The target is the damage-inducible protein DinB from Bacillaceae.

Target sequence: MDHKLGYHLWATDKLLDHLDSLEDSVFHAEIQSVFPSIERTLYHQYEVDALWFSRLRKQERPLEVDRFSTASECKKYFQKLHREIAEWEYEGGDILYQTSDGEAFENATEEILYHIVNHGTYHRGNISAMLWQLGEKGVSTDYIYYVREKEERENES

Starting minibinder: SEKLRKKQATIDFLDEAIRRVSASKSPYAPGLVRKLRVARRYASRTTDLKGMAYALRGIKNELIKDGFYGLIPLIENVIEELK

Here is the predicted structure of the unmutated complex.
């Protein structure tokens, strides 16, 4: 799996596991922000991830839901998305895709991967701030912890 | 090679589509020609047949949306050849 993609999936999974351990009232709590709740923020990330993963896979992928009822349900939808992209093999080159208004763009696969990671990191930061405002602890998804964890697994094999 | 033949078939279709859409009186023609030209440049730069098929499926959706139904059998044939 591509290293940047592996980080993105790992970081998302860590946050989702943490949210699944909390009351769903936290997941749905209304907060004055760009998105009105953690649930709405994660649905936005899910929507964007599904779209970019479909472009990396060169395969259309319709969305199955327009909201998440619980953190557990949210986690299940992301897990399905992660299983689908786990089969994708990086080949490099450019991808031509179309936006919802039909405009066409061509971007390097590497730029798309950086966008996915940056977008996910941005919204995980927003969710961390939301958790703190709600009196909950966040979870660390710092890139260096992914690197350390991966090195530890390689040394144990 | 097989890849080069399929690439050329894709380019030939895109050139034909550009010609037909450019000659039409459709208000959608200028935007669609722009999208077709982007796809044509992509096809000329790559040997990725899956990428070409994906790009053409996007173009097919735009052709349907903009009412260019006469091009649908042609693009479907090219997409099938890219498999």
């Amino acid at each position: 799996m591509d290293h940047k993609l592996g980080y993105h999936l790992w970081a998302t999974d860590k946050l989702l596991d943490h949210l699944d351990s909390l009351e769903d009232s936290v997941f749905h709590a209304e907060i004055q922000s760009v998105f009105p709740s953690i649930e709405r923020t994660l649905y936005h990330q899910y929507e964007v991830d599904a779209l970019w993963f479909s472009r990396l896979r060169k395969q259309e992928r319709p969305l199955e839901v327009d909201r998440f009822s619980t953190a557990s349900e949210c986690k299940k939808y992301f897990q399905k998305l992660h299983r689908e992209i786990a089969e994708w093999e990086y080949e490099g080159g450019d991808i031509l895709y179309q936006t919802s208004d039909g405009e066409a763009f061509e971007n390097a696969t590497e730029e798309i991967l950086y966008h996915i990671v940056n977008h996910g990191t941005y919204h995980r930061g927003n969710i961390s701030a939301m958790l703190w405002q709600l009196g909950e602890k966040g979870v660390s998804t710092d890139y260096i912890y992914y690197v350390r964890e991966k090195e530890e697994r390689e040394n144990e094999s | 090679s097989e890849k080069l033949r399929k690439k050329q078939a894709t380019i030939d279709f895109l050139d034909e589509a550009i010609r037909r859409v450019s000659a039409s009186k459709s208000p959608y023609a200028p935007g669609l020609v722009r999208k077709l030209r982007v796809a044509r440049r992509y096809a000329s730069r790559t040997t990725d047949l899956k990428g070409m098929a994906y790009a053409l499926r996007g173009i097919k959706n735009e052709l349907i949306k903009d009412g260019f139904y006469g091009l649908i059998p042609l693009i479907e044939n090219v997409i099938e050849e890219l498999k």

All structures and binding outcomes here are predictions, with no affinity measurements behind them.

## Mutant 1: G51->S

With G51->S, predicted affinity falls. G51, in the binder's third helix, only grazes target K58, and the serine version has no reliable modelled pose. Glycine has no side chain, so one possible reading is that this spot has little room for even a small one. The starting design remains the parent sequence.

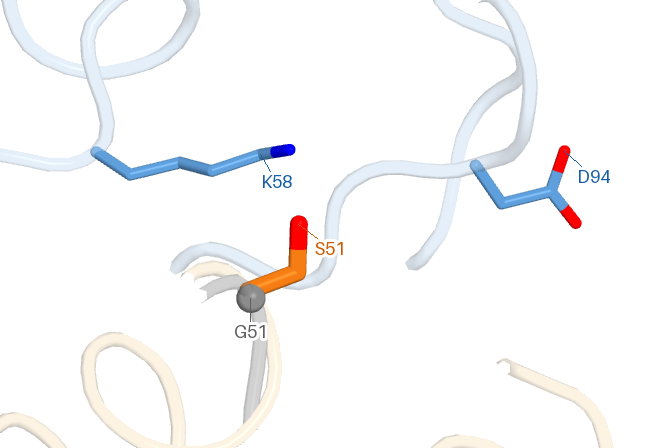
G51->S near target K58 and D94, with the mutant overlaid on the parent's pose, the old side chain in gray, the new one in orange and target residues in blue. These views use one predicted model apiece and draw its polar contacts as dashes; only those that persist from model to model count as bonds in the text.

## Mutant 2: E62->M

E62->M ranks about level with the parent sequence and is not kept. The glutamate, also in helix 3, rests against target G102, whereas methionine lies against target Q98. Binder V38 also loses its contact with target L96, so the change seems to trade contacts for no net benefit.

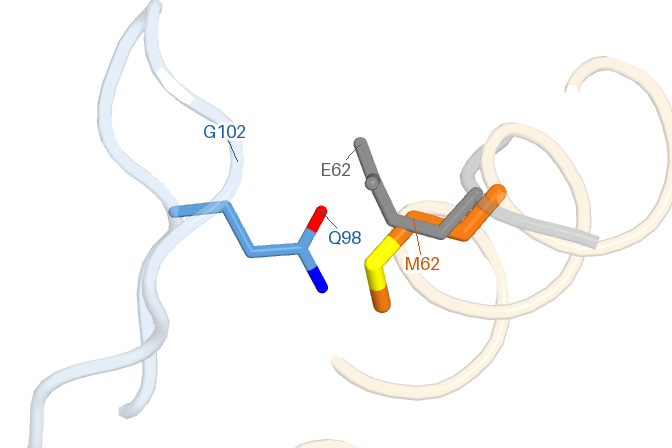
E62->M with target Q98 and G102.

## Mutant 3: G31->R

Predicted affinity holds steady with G31->R. Neither glycine nor arginine makes a lasting target contact from this position in helix 2. The added charge apparently finds no partner in this pose, and the parent sequence stays.

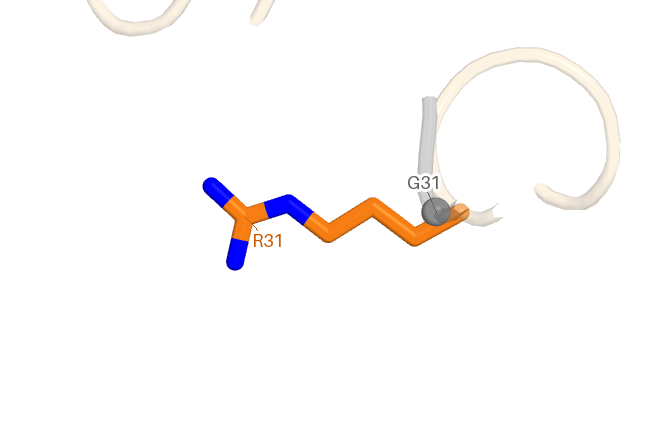
G31->R, with no target residue near enough to draw.

## Mutant 4: Y42->N + A55->T

Y42->N + A55->T is expected to be a weaker binder. In the parent sequence, Y42 of helix 2 hydrogen-bonds to the backbone of target D94 and lies against the strand residues D94, L96 and E106. A55 of helix 3 also touches target L96.

The mutant cannot be placed with confidence. Asparagine gives up the ring's broad surface, while threonine adds a branched, polar group beside a leucine. Either could be responsible, and both are dropped.

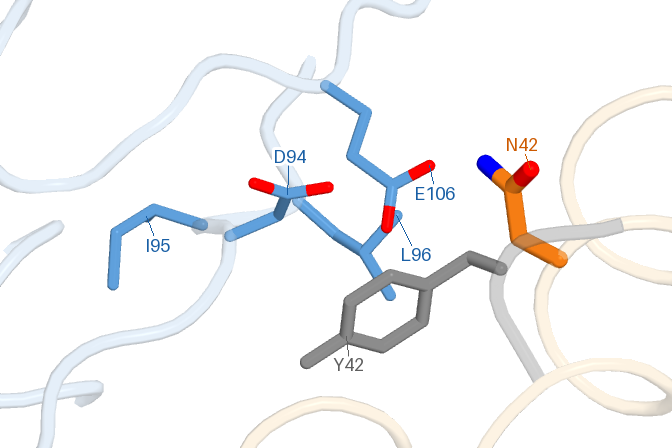
Y42->N with target D94, I95, L96 and E106.

## Mutant 5: G58->P + E62->Q

G58->P + E62->Q makes no clear difference to the ranking and is set aside. In helix 3, proline settles against target Q98, which glycine only brushed. Glutamine has no stable contact, however, and binder K35 stops packing against target G102. The gains and losses may cancel.

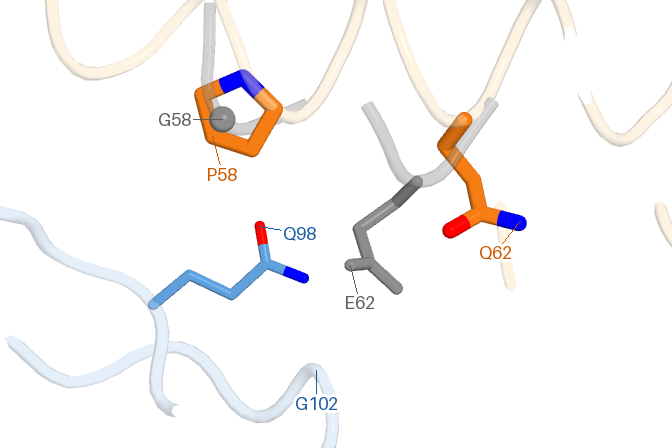
G58->P + E62->Q with target Q98 and G102.

## Mutant 6: K65->Y

Predicted affinity decreases with K65->Y, so the lysine stays. It sits in helix 3 and makes only glancing contact with target G102, yet the mutant has no dependable pose. A rigid ring may fit poorly here, or the positive charge may help near the target's acidic D101 and E103, but the contacts do not settle it.

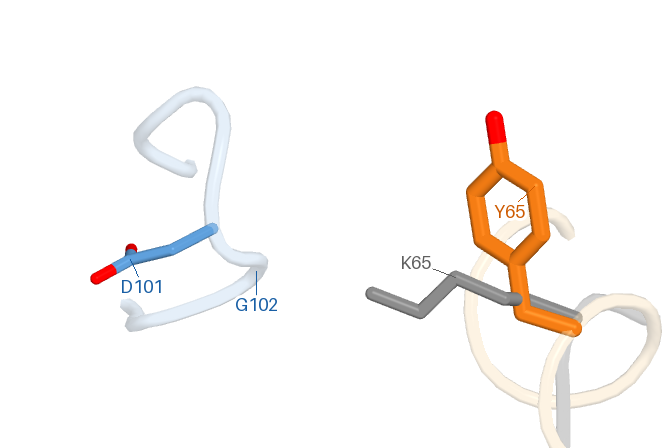
K65->Y with target D101 and G102.

## Mutant 7: K50->P

K50->P ranks much the same as the parent sequence and is not adopted. The lysine, early in helix 3, hydrogen-bonds to the backbone of target R57 and leans on target K58. Proline keeps only a faint touch on K58, and binder V38 loses target L96. This suggests that the lysine's contacts contribute little.

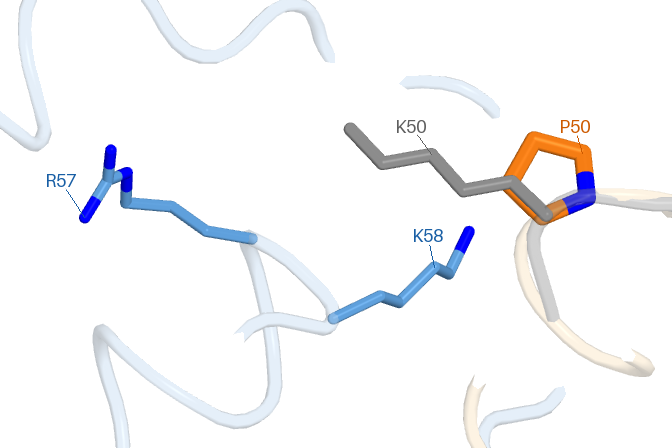
K50->P with target R57 and K58.

## Mutant 8: K35->L

Predicted affinity rises with K35->L. The lysine in helix 2 touches target G102 and hydrogen-bonds to its backbone. Leucine instead packs against target Q98, which also gains a hydrogen bond to the backbone of binder I59.

Meanwhile binder R34 loses its salt bridge to target E103, V38 loses target L96, and E62 leaves target G102. Closer engagement of Q98 seems to outweigh these losses in this pose. The mutant becomes the parent sequence.

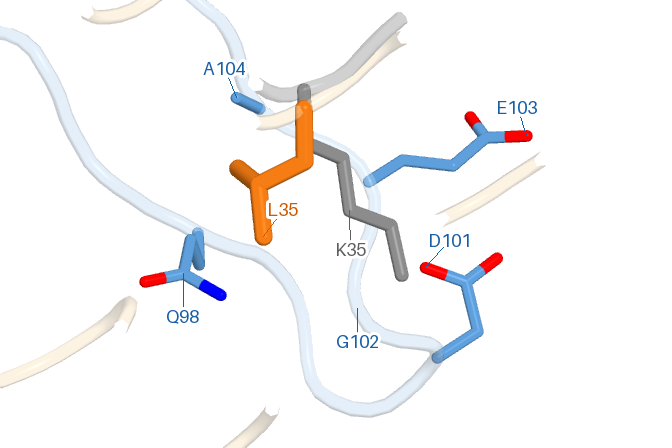
K35->L with target Q98, D101, G102, E103 and A104.

## Mutant 9: G58->I

G58->I is expected to be a stronger binder and is carried forward. Where glycine hardly reached target Q98, isoleucine packs against both Y97 and Q98 on the strand. It probably fills empty space with hydrophobic surface, reaching further than the earlier proline did. The gain comes despite lost packing between binder L35, V38 and K50 and target Q98, A104 and K58, respectively.

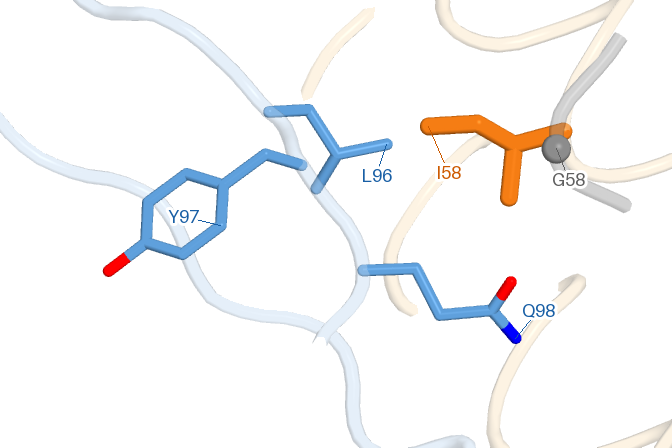
G58->I with target L96, Y97 and Q98.

## Mutant 10: E62->F

Predicted affinity falls sharply with E62->F, and the change is discarded. In the current parent sequence, E62 hydrogen-bonds to target Q98. Phenylalanine cannot make that bond, and no convincing pose emerges. Since the flexible methionine and glutamine were tolerated in the starting design, the bulky, stiff ring is a plausible cause.

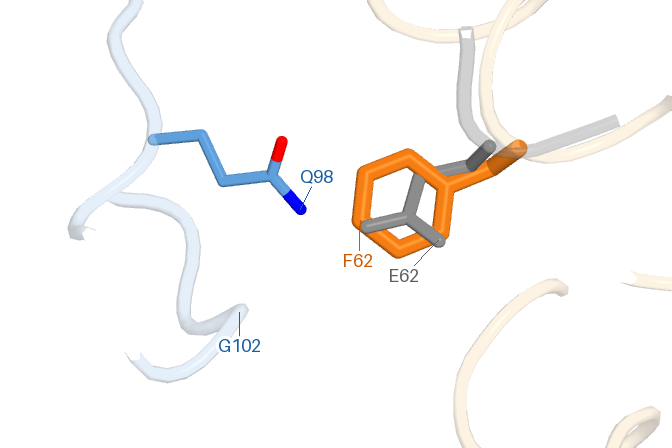
E62->F with target Q98 and G102.

## Mutant 11: R45->E + Y54->P

R45->E + Y54->P ranks far worse and is dropped. R45, in helix 2, forms salt bridges with target D94 and E106, while Y54, in helix 3, lies against target R55, K58 and Y97.

The mutant's placement is uncertain, and both changes are suspects. Glutamate would put a negative charge next to acidic residues, and proline removes a large ring and may distort the helix.

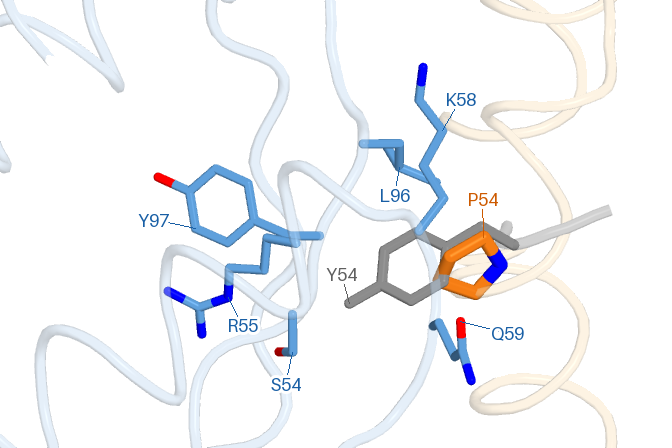
Y54->P, overlaid on the parent's pose, with target S54, R55, K58, Q59, L96 and Y97.

## Mutant 12: G31->R + E62->M

With G31->R + E62->M, predicted affinity increases, and the pair enters the parent sequence. The binder shifts on the target. Position 31, previously without a partner, now forms a salt bridge with target E103, and M62 swaps glutamate's hydrogen bond to target Q98 for hydrophobic contact with target A104.

Along helix 2, R34 gains a salt bridge to target E106, L35 meets target L96, and V38 meets target D94. Binder Y42 gives up its bond to the D94 backbone and its packing on L96 and E106.

Neither change helped alone in the starting design. They may need each other, or the L35 and I58 acquired since, so neither can take the credit.

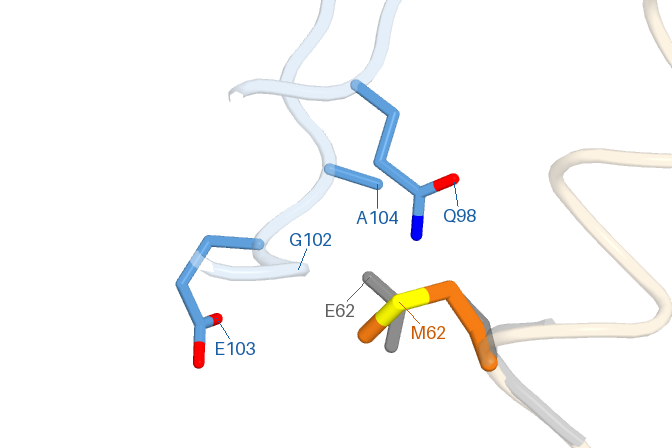
E62->M with target Q98, G102, E103 and A104, the previous binder overlaid on the new pose.

## Mutant 13: L35->K

L35->K, which restores the original residue, ranks better and is kept. In the shifted pose, leucine packs against target L96 and A104. Lysine preserves that packing with its hydrocarbon stem and adds a salt bridge to target E106. The preference at position 35 thus appears to depend on the pose: leucine was favored when lysine's partner was G102, but lysine is favored once it can reach an acid.

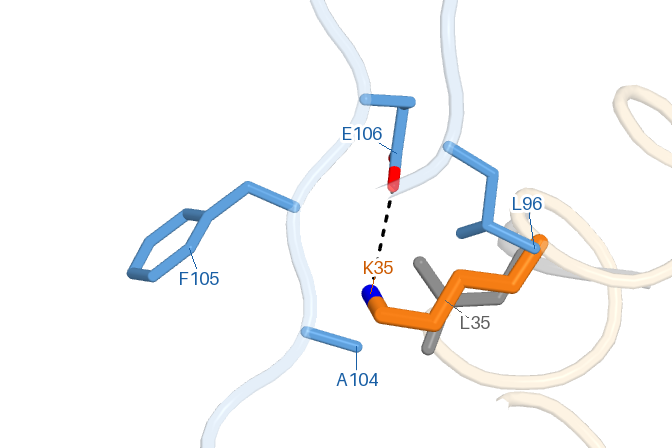
L35->K with target L96, A104, F105 and E106.

## Mutant 14: L36->A

Predicted affinity decreases with L36->A, although neither residue has a persistent target contact. Neighboring K35 gains packing against target F105 and E106, while binder I59 loses target L96. The leucine may support the arrangement of the binder's helices from within helix 2, though that is an inference. It stays in the parent sequence.

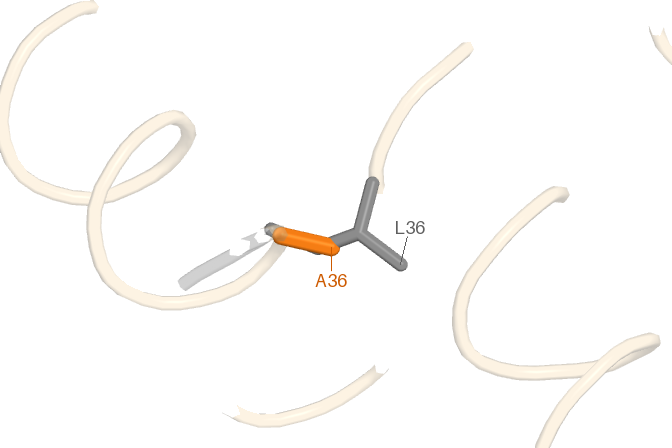
L36->A, with no target residue close enough to show.

## Mutant 15: S44->D

S44->D leaves predicted affinity essentially unchanged and is not retained. Neither side chain engages the target from this spot in helix 2, which probably explains why the extra negative charge is tolerated.

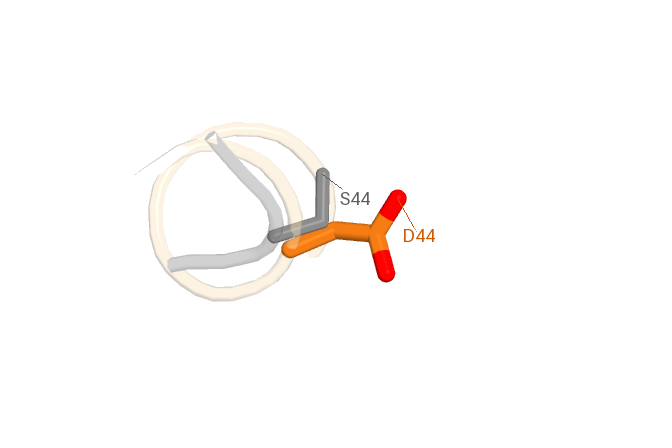
S44->D, with no target residue within drawing range.

## Mutant 16: K50->A + D66->Y

K50->A + D66->Y is expected to bind more strongly, and both changes are kept. Both lie in helix 3. Alanine only skims target K58, as lysine did, and tyrosine just reaches target E103, where aspartate had no steady contact.

Such light contacts do not explain the gain. Removing a positive charge near target K58 or a negative one near E103 might help, but the effects cannot be separated.

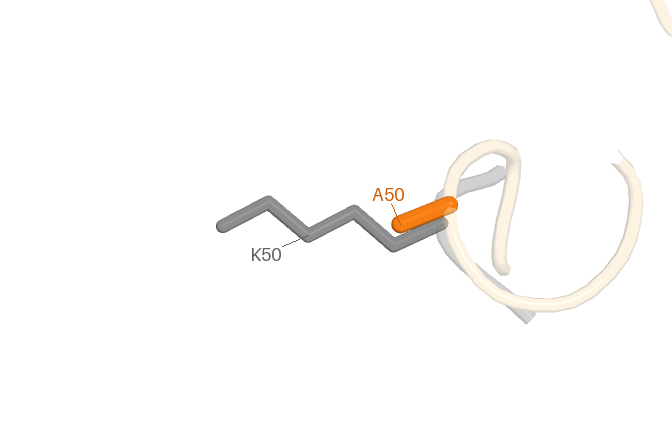
K50->A, with no target residue near enough to appear.

## What the target favors

Mutant 16 is the best design overall. It ranks far better than the start and has a confidently predicted interface, carrying G31->R + K50->A + G58->I + E62->M + D66->Y.

Final sequence: SEKLRKKQATIDFLDEAIRRVSASKSPYAPRLVRKLRVARRYASRTTDLAGMAYALRIIKNMLIKYGFYGLIPLIENVIEELK

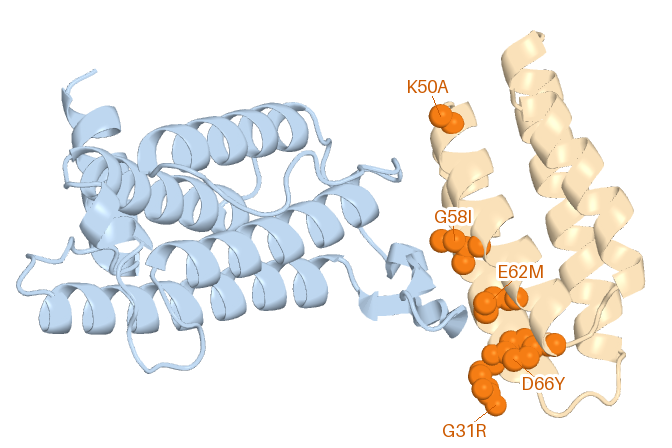
The final complex, with the target in pale blue, the binder in pale orange and the side chains that differ from the start as orange spheres.

The predictions favor hydrophobic side chains from binder helices 2 and 3 over the target's strands. Target L96 is central, contacted by binder K35, V38, I58 and I59. Isoleucine at 58 also covers target Y97 and Q98, and a flexible methionine at 62 rests on target A104.

Around this patch, the predictions favor positive charges facing the target's acids. Binder R34 and K35 pair with E106, and K65 pairs with E103. R31 arrived with a bridge to E103, though that is not among the final contacts. Binder N61 supplies a hydrogen bond to target Q98. The rings of binder Y42 and Y54 lie against target loop residues, K58 and E91 for Y42, and K58 and Q59 for Y54.

The predictions argue against phenylalanine at binder position 62, tyrosine at 65, serine at 51 and trimming L36 to alanine. Y42->N + A55->T and R45->E + Y54->P are also disfavored, though only as pairs. Preferences at 31, 35 and 62 vary with the rest of the design, so a change there is worth retesting when the modelled pose moves.